Mutating a nanobody against a THUMP domain

The target was the THUMP domain of the tRNA (guanine(6)-N2)-methyltransferase from Thermus thermophilus. The site comprised a strand, parts of two helices and a loop, a largely hydrophobic surface interrupted by arginines.

Target sequence: EALGLRLAHHLVLFRARLLLSREDPLGALERAALALPWPELEGAGSFRVEARREGEHPFTSPEVERRVGEALHRAYGVPVDLKRPAVRVRVDVRGEEAFLGVQL

Starting nanobody: EVQLVESGGGLVQPGGSLRLSCAASGFISSIASTGWFRQAPGQEREFVALIYWAIGYTDYEDSAKGRFTISRDNAKNTVYLQMNSLKPEDTGVYFCAAYTIDFIPGEEKVYWGQGTQVTVSS

Modelled complex:
């Protein structure tokens, strides 16, 4: 028997865990994103970065999305599409830790 | 535990060229990027160029654009800075730096070489 109602639940393949710098946390995220290979972005038609935060931070989720998104756009040349991206890059920030990956 | 050894510095006339090398050894799998910095006497170290190892992304300070090229030989774990059209203001000690990220447990570190002197003078 099929379930009646499903809430969308996306799995994320996280590739990296980072302890965030107090002095430059957005810079640390940019450096980490550029340090990782993103094979899903090679030849992709579009992408976006989606950030989630748990805890109190001196930055916002849109700031993370812009900083990492601009860096990956410069590095891979893939256009950003906020509504129907072909690839969703995830950045989850929990306290002083960050996790970077791709949404499946 | 990354070690960096620079070479290739020297004395050159304005308009000349030099190629600096930065050979990395030790725990090189943790290296995310390698950069070149320079320091003139009485000045702070200033950024020159960097290259990210995994994807080859490069960045340059403004005065180096068009004159300097950073590159990497993966087989030798060596990063190069090709410096063309050298000017007296390029004079200084050139340091390479390796930025490392150990994604588990997530620590970032910077390792510095000892520096190599570049002198651009008539």
């Amino acid at each position: 028997e099929a379930l009646g109602l499903r809430l969308a639940h996306h799995l994320v393949l996280f590739r990296a865990r980072l302890l965030l710098s107090r002095e430059d946390p957005l810079g640390a995220l940019e450096r980490a994103a550029l340090a990782l290979p993103w094979p899903e972005l090679e030849g992709a038609g579009s992408f976006r970065v989606e950030a989630r935060r748990e805890g109190e931070h001196p930055f916002t989720s849109p700031e993370v999305e812009r900083r990492v998104g601009e860096a990956l756009h410069r590095a891979y040349g893939v256009p950003v599409d906020l509504k129907r991206p072909a690839v969703r890059v995830r950045v989850d920030v929990r306290g002083e830790e960050a996790f970077l990956g791709v949404q499946l | 535990e990354v070690q960096l050894v620079e070479s290739g510095g020297g004395l050159v006339q304005p308009g000349g060229s030099l190629r600096l090398s930065c050979a990395a050894s030790g725990f090189i799998s943790s290296i995310a990027s390698t950069g070149w910095f320079r320091q003139a006497p009485g000045q702070e170290r200033e950024f020159v160029a960097l290259i990210y190892w995994a994807i080859g992304y490069t960045d340059y300070e403004d005065s180096a654009k068009g004159r300097f090229t950073i590159s990497r030989d993966n087989a030798k774990n060596t990063v190069y800075l090709q410096m063309n059209s050298l000017k007296p203001e390029d004079t200084g000690v050139y340091f390479c730096a390796a930025y490392t990220i150990d994604f588990i447990p997530g620590e970032e570190k910077v390792y510095w070489g000892q520096g190599t002197q570049v002198t651009v003078s008539s």

Numbering is sequential along each chain and follows no antibody scheme. At the outset, the binder's CDR2 lay against target Leu34 and Arg74 to Tyr76, while CDR3 covered target Arg31 and the strand from Ala16 to Leu19. All structures were computed, so every effect on binding is a prediction rather than a measurement.

1. Gly106Gln added a side chain in CDR3, where the glycine had made a backbone-to-backbone hydrogen bond with target Leu19. Its predicted effect was to weaken binding, and the starting design remained the running best. The binder could not be placed reliably, which left the cause unclear.

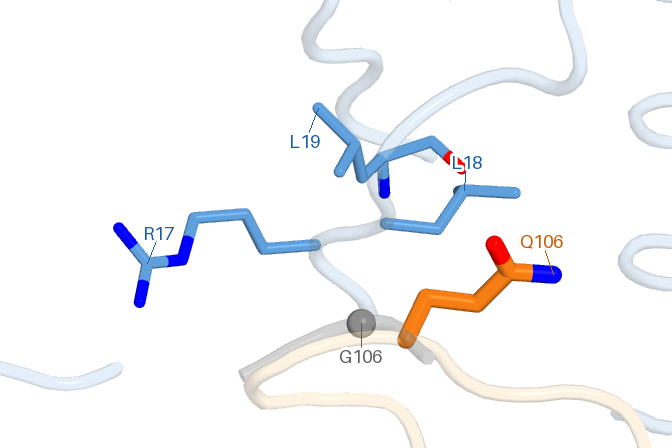
Gly106Gln beside target Arg17, Leu18 and Leu19, with the old residue in gray, the new in orange and the target's in blue. Here and below, any dashes link polar atoms that lie close in one sampled model; only those that persist from model to model count as bonds in the text.

2. Ala54Arg lengthened a CDR2 residue that had only grazed target Ala35, Leu36 and Pro37. Predicted affinity improved over the running best, and the mutation was kept. The arginine packed against target Pro37, and its longer reach probably outweighed the lost contact between binder Ala32 and target Ala35.

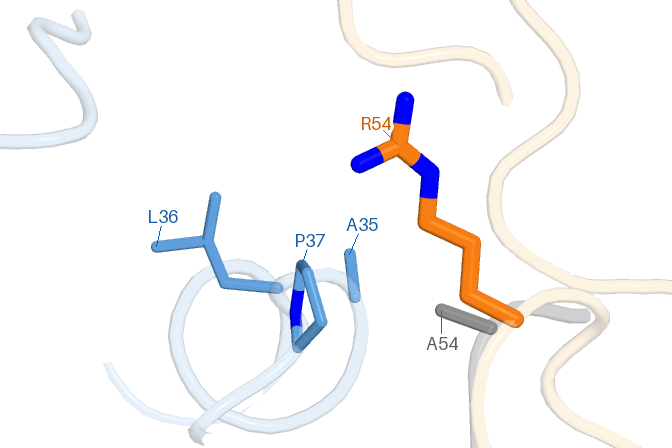
Ala54Arg with target Ala35, Leu36 and Pro37.

3. Glu108Tyr replaced the CDR3 carboxylate that had formed a salt bridge with target Arg31. The prediction was a severe impairment, so the glutamate stayed. No dependable pose emerged, plausibly because a neutral ring could not replace the charge pairing.

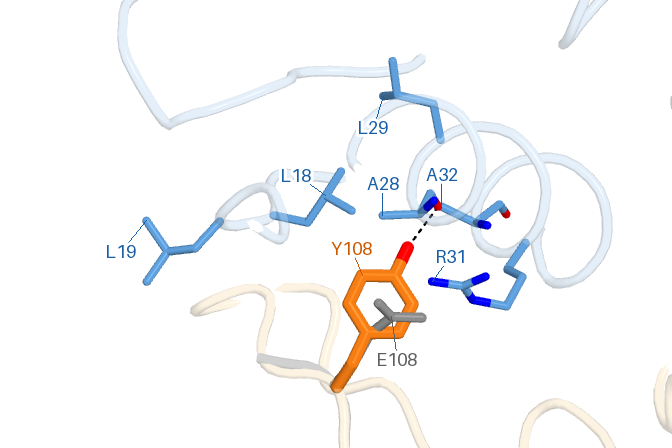
Glu108Tyr with target Leu18, Ala28 and Arg31.

4. Pro105Gln and Gly106Phe changed neighbors whose backbones had hydrogen-bonded to target Arg17 and Leu19, respectively. Versus the running best, the pair was predicted to bind about equally well, and it was not kept. Binder Gln105 made no lasting contact, while Phe106 lay across target Arg17, Leu18 and Leu19, so new packing may have offset the lost hydrogen bonds.

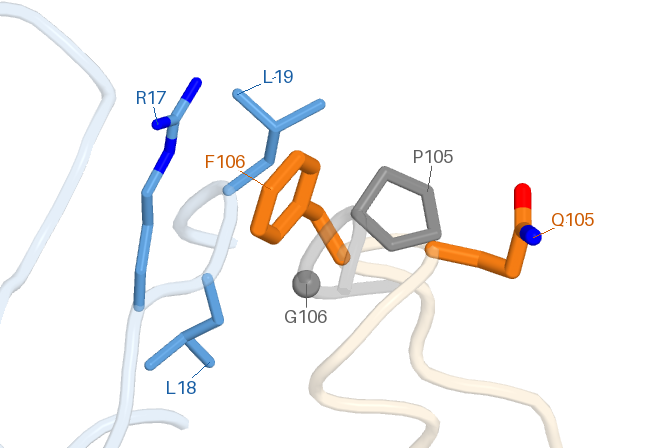
Pro105Gln and Gly106Phe with target Arg17, Leu18 and Leu19.

5. Tyr57Phe came with Pro105Ile. The CDR2 tyrosine had rested on target Leu34, Arg74 and Ala75 and hydrogen-bonded to Arg74, while the proline's backbone had bonded to target Arg17. In the models, this variant seemed to bind far more strongly than the running best, and both mutations were carried forward. Binder Phe57 kept the packing without the hydrogen bond, and Ile105 kept the backbone bond. Binder Asp59 gained a salt bridge to target Arg74, and binder Ile104 a backbone bond to target Arg17. Losing the hydroxyl may have freed target Arg74, or losing the proline may have relaxed the loop, but their contributions could not be separated.

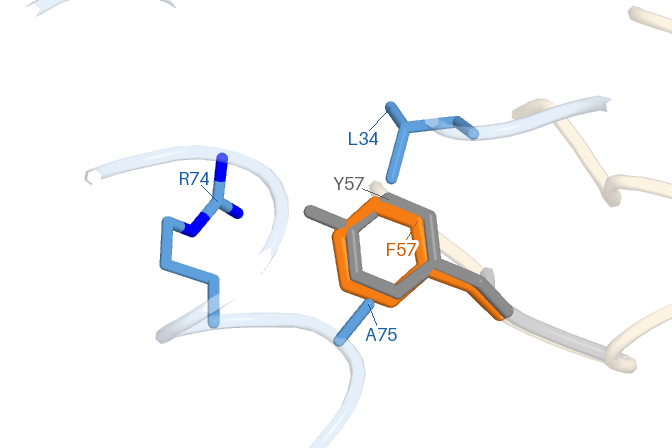
Tyr57Phe with target Leu34, Arg74 and Ala75.

6. Ile55Leu, Ile105Asp and Glu108Trp came together. Binder Ile55 had touched target Leu34 and Tyr76, Ile105 had a backbone bond to target Arg17, and Glu108 had met target Leu18 and Ala28 while pairing with Arg31. After these mutations, a large loss in affinity was predicted, and none was kept. The pose was uncertain, with the missing salt bridge one plausible cause.

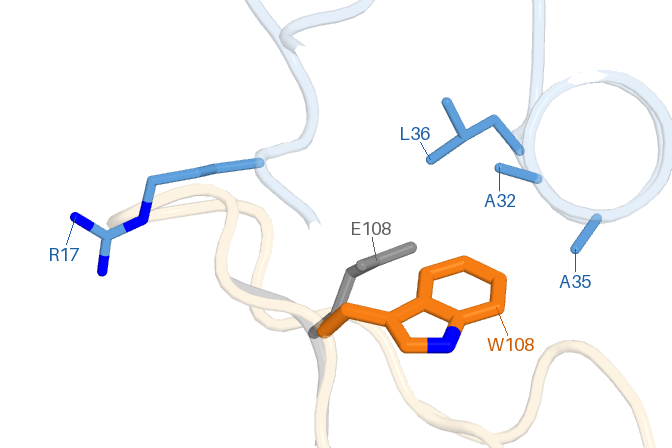
Glu108Trp with target Arg17, Ala32, Ala35 and Leu36, the earlier binder superimposed.

7. Ser33Ala removed a hydroxyl from a CDR1 residue with no consistent target contact. Its computed effect was to strengthen binding slightly, and it joined the running best. The alanine made no consistent contact either, but binder Arg54 gained a hydrogen bond to the backbone of target Ala35, which binder Tyr52 stopped touching. Any benefit was presumably indirect.

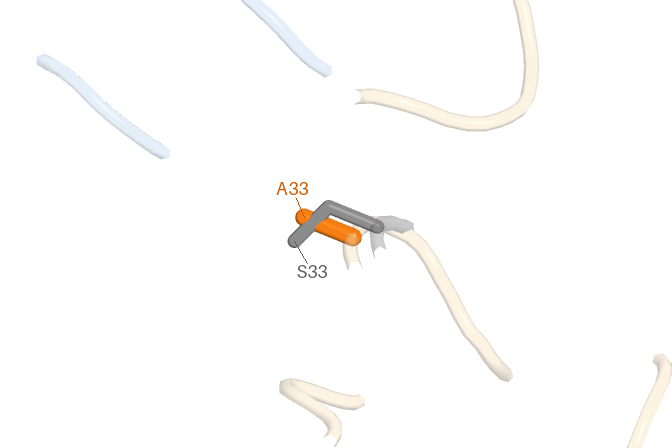
Ser33Ala, with no target residue near enough to draw.

8. Arg54Glu reversed the charge of a residue that had bonded to the backbone of target Ala35 and leaned on Pro37. Predicted affinity declined steeply from the running best, so the arginine stayed. No reliable pose was found. A shorter side chain unable to donate a hydrogen bond probably suited the target's backbone carbonyls poorly.

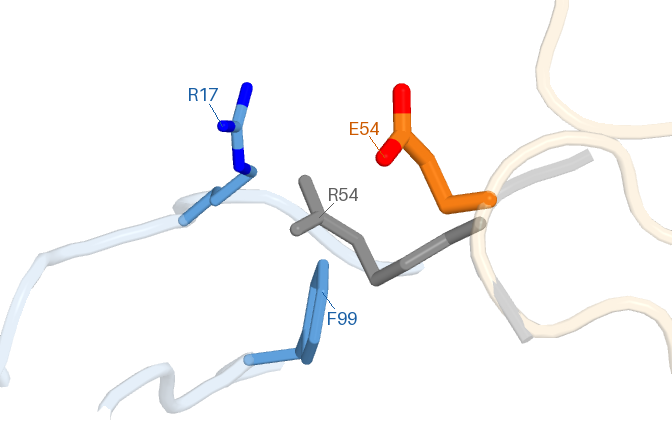
Arg54Glu with target Arg17 and Phe99, the earlier binder superimposed.

9. Arg54Leu, Phe103Gln and Gly106Val spanned CDR2 and CDR3. The arginine had engaged target Ala35 and Pro37, and the glycine target Leu19. The phenylalanine had nestled against target Ala16, Ala32, Ala35 and Leu36, with a backbone bond to Arg17. The computed result was a major impairment, and the set was dropped. With no trustworthy pose, no single mutation could be blamed.

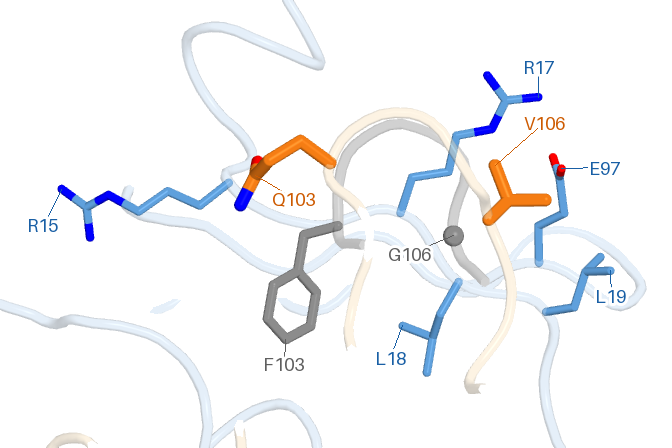
Phe103Gln and Gly106Val with target Arg17, Leu18 and Leu19, the earlier binder superimposed.

10. Ile105Gln put a polar side chain on a residue that had held target Arg17 through its backbone. Versus the running best, it was predicted to bind about as well, and the isoleucine was retained. The hydrogen bond persisted, suggesting that the main chain did most of the work here.

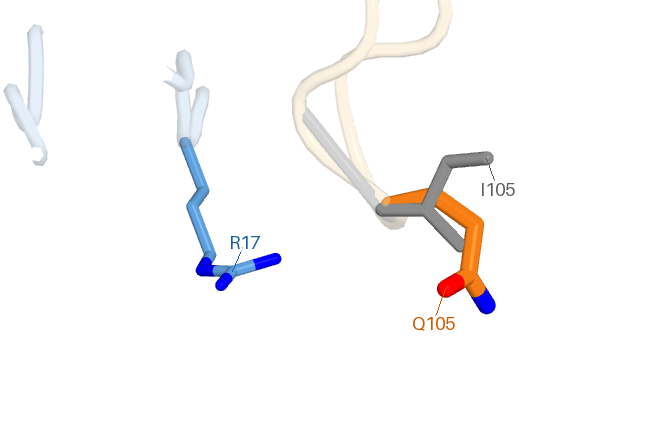
Ile105Gln with target Arg17.

11. Ile28Thr in CDR1 came with Thr100Ser and Val110Lys in CDR3, all at positions without persistent target contacts. The modeled variant seemed to bind more strongly than the running best and took its place. The new residues also stayed off the target. Binder Glu108 gained packing against target Ala28, and binder Phe103 lost its backbone bond to target Arg17. These contacts did not readily explain the gain.

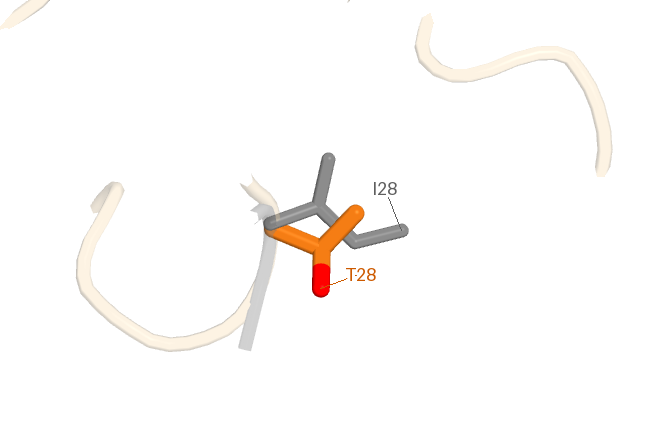
Ile28Thr, with no target residue near enough to draw.

12. Ile55Tyr and Ile105Glu replaced, respectively, a residue that had brushed target Leu34, Ala75 and Tyr76 and one with a backbone bond to target Arg17. After both mutations, the prediction was a probable loss in affinity, and neither was kept. Yet binder Tyr55 settled against the same target residues and hydrogen-bonded to target Tyr76 and the Leu36 backbone, while binder Glu105 preserved its backbone bond. Binder Phe57 lost touch with target Leu34, but the contacts gave no clear explanation.

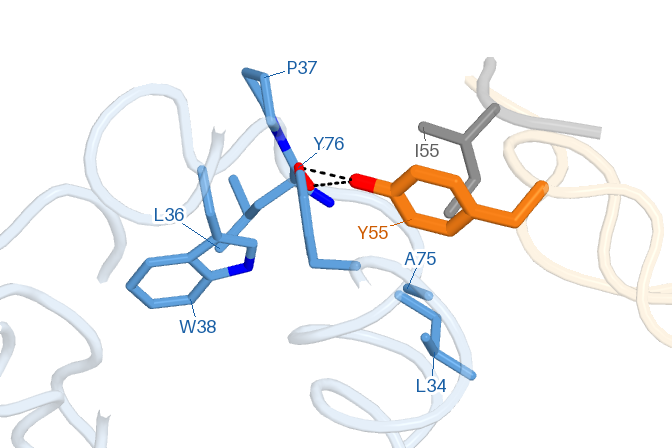
Ile55Tyr with target Leu34, Leu36, Ala75 and Tyr76.

13. Tyr99Arg and Phe103Leu removed two CDR3 rings, the first from target Arg31 and the second from target Ala16, Ala32, Ala35 and Leu36. Their predicted effect was to leave binding much as it was, and the running best stood. Binder Arg99 still lay against target Arg31 despite their like charges. Binder Leu103 kept most of the packing and restored the backbone bond to target Arg17, suggesting that an aliphatic group could also serve here.

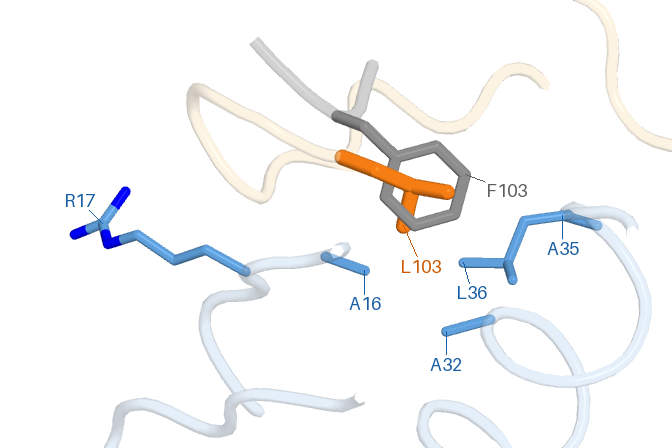
Phe103Leu with target Ala16, Arg17, Ala32, Ala35 and Leu36.

14. Gly106Val, this time alone, replaced the glycine bonded to the backbone of target Leu19. Computed affinity fell far below that of the running best, and the glycine stayed. The valine touched target Arg17, Leu18 and Leu19, but the backbone bond vanished, as did that from binder Ile105 to target Arg17 and the salt bridge from binder Asp59 to target Arg74. Branching close to the main chain may have pushed the loop out of alignment with the strand.

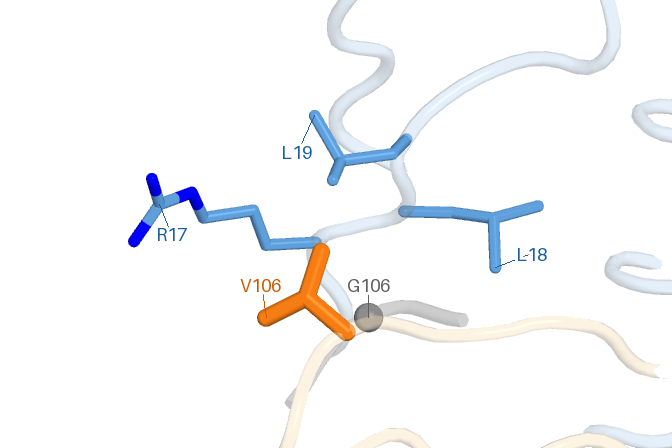
Gly106Val with target Arg17, Leu18 and Leu19.

15. Ile104Glu, at a position then lacking stable target contact, accompanied Gly106Val at the glycine bonded to target Leu19. A severe impairment was predicted, and both were discarded. The glutamate found no regular partner, and packing by the valine again came at the cost of backbone bonds to the strand. Given the previous trial, the valine probably sufficed to explain the loss.

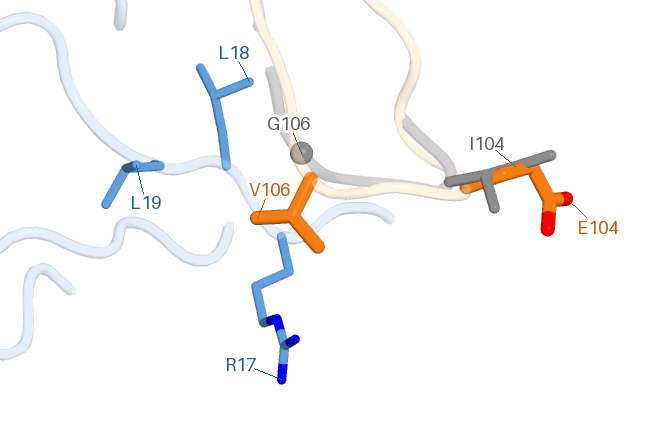
Ile104Glu and Gly106Val with target Arg17, Leu18 and Leu19.

16. Tyr52Gln removed a CDR2 ring from target Arg31 and Leu34, while Glu108Asp shortened the acid that had touched target Ala28 and paired with Arg31. Versus the running best, the variant was predicted to bind far worse and was set aside. The binder shifted, with its Gln52 bonding to the backbone of target Ala35 and Leu36 and its Asp108 merely skimming target Leu19. Target Arg31 lost the salt bridge and its packing with binder Tyr99 and Ile101, a likely cause to which either mutation could have contributed.

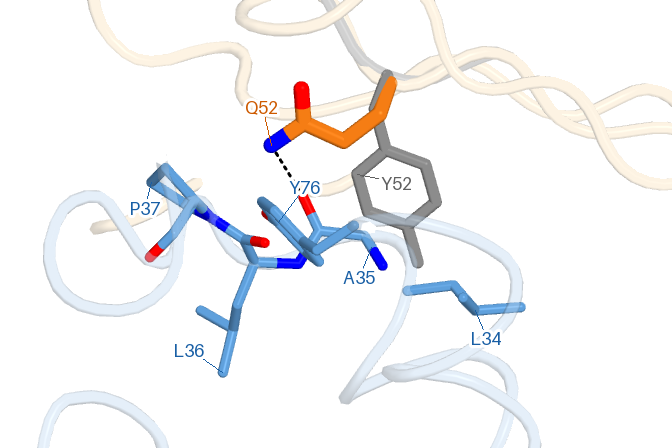
Tyr52Gln with target Leu34, Ala35 and Leu36, the earlier binder superimposed.

17. Phe57Trp, Gly106Tyr and Glu108Tyr introduced large aromatics. The phenylalanine had covered target Leu34, Arg74 and Ala75, the glycine had bonded to target Leu19, and the glutamate had engaged target Ala28 and Arg31. After these mutations, the binder was expected to lose much of its affinity, and none was adopted. Its placement was unreliable, though Glu108Tyr alone had done comparable damage and may have been enough.

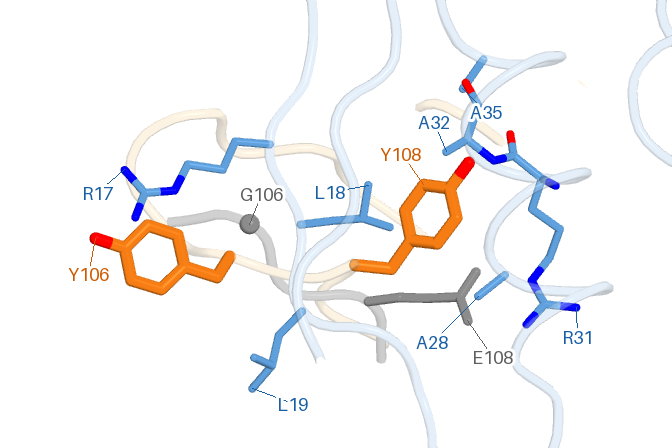
Gly106Tyr and Glu108Tyr with target Arg17, Leu19, Ala28 and Arg31.

The overall best design came from trial 11 and carried Ile28Thr, Ser33Ala, Ala54Arg, Tyr57Phe, Thr100Ser, Pro105Ile and Val110Lys. It was predicted to bind far better than the starting nanobody, through a confidently modeled interface.

Final sequence: EVQLVESGGGLVQPGGSLRLSCAASGFTSSIAATGWFRQAPGQEREFVALIYWRIGFTDYEDSAKGRFTISRDNAKNTVYLQMNSLKPEDTGVYFCAAYSIDFIIGEEKKYWGQGTQVTVSS

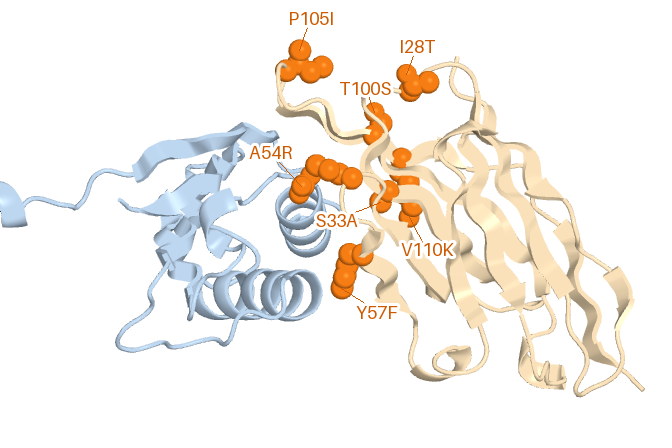
The final complex, with the target pale blue, the binder pale orange and side chains that differ from the start as orange spheres.

In CDR2, the predictions favored arginine at 54, reaching the backbone of target Ala35 and Leu36 as well as Pro37 and Tyr76. They also favored binder Tyr52 and Phe57 against target Leu34, with binder Asp59 paired to target Arg74. In CDR3, they favored glutamate at 108 opposite target Arg31, a hydrophobic side chain at 103 against target Ala16, Ala32 and Leu36, and backbone bonds to the target strand from glycine at 106 and isoleucine or glutamine at 105.

The predictions argued against glutamate at binder position 54, valine or glutamine at 106, and replacing Glu108, although only tyrosine was tried there alone. Extra packing did not reliably help, and the favored designs preserved both the backbone bonds along the strand and the salt bridge to target Arg31.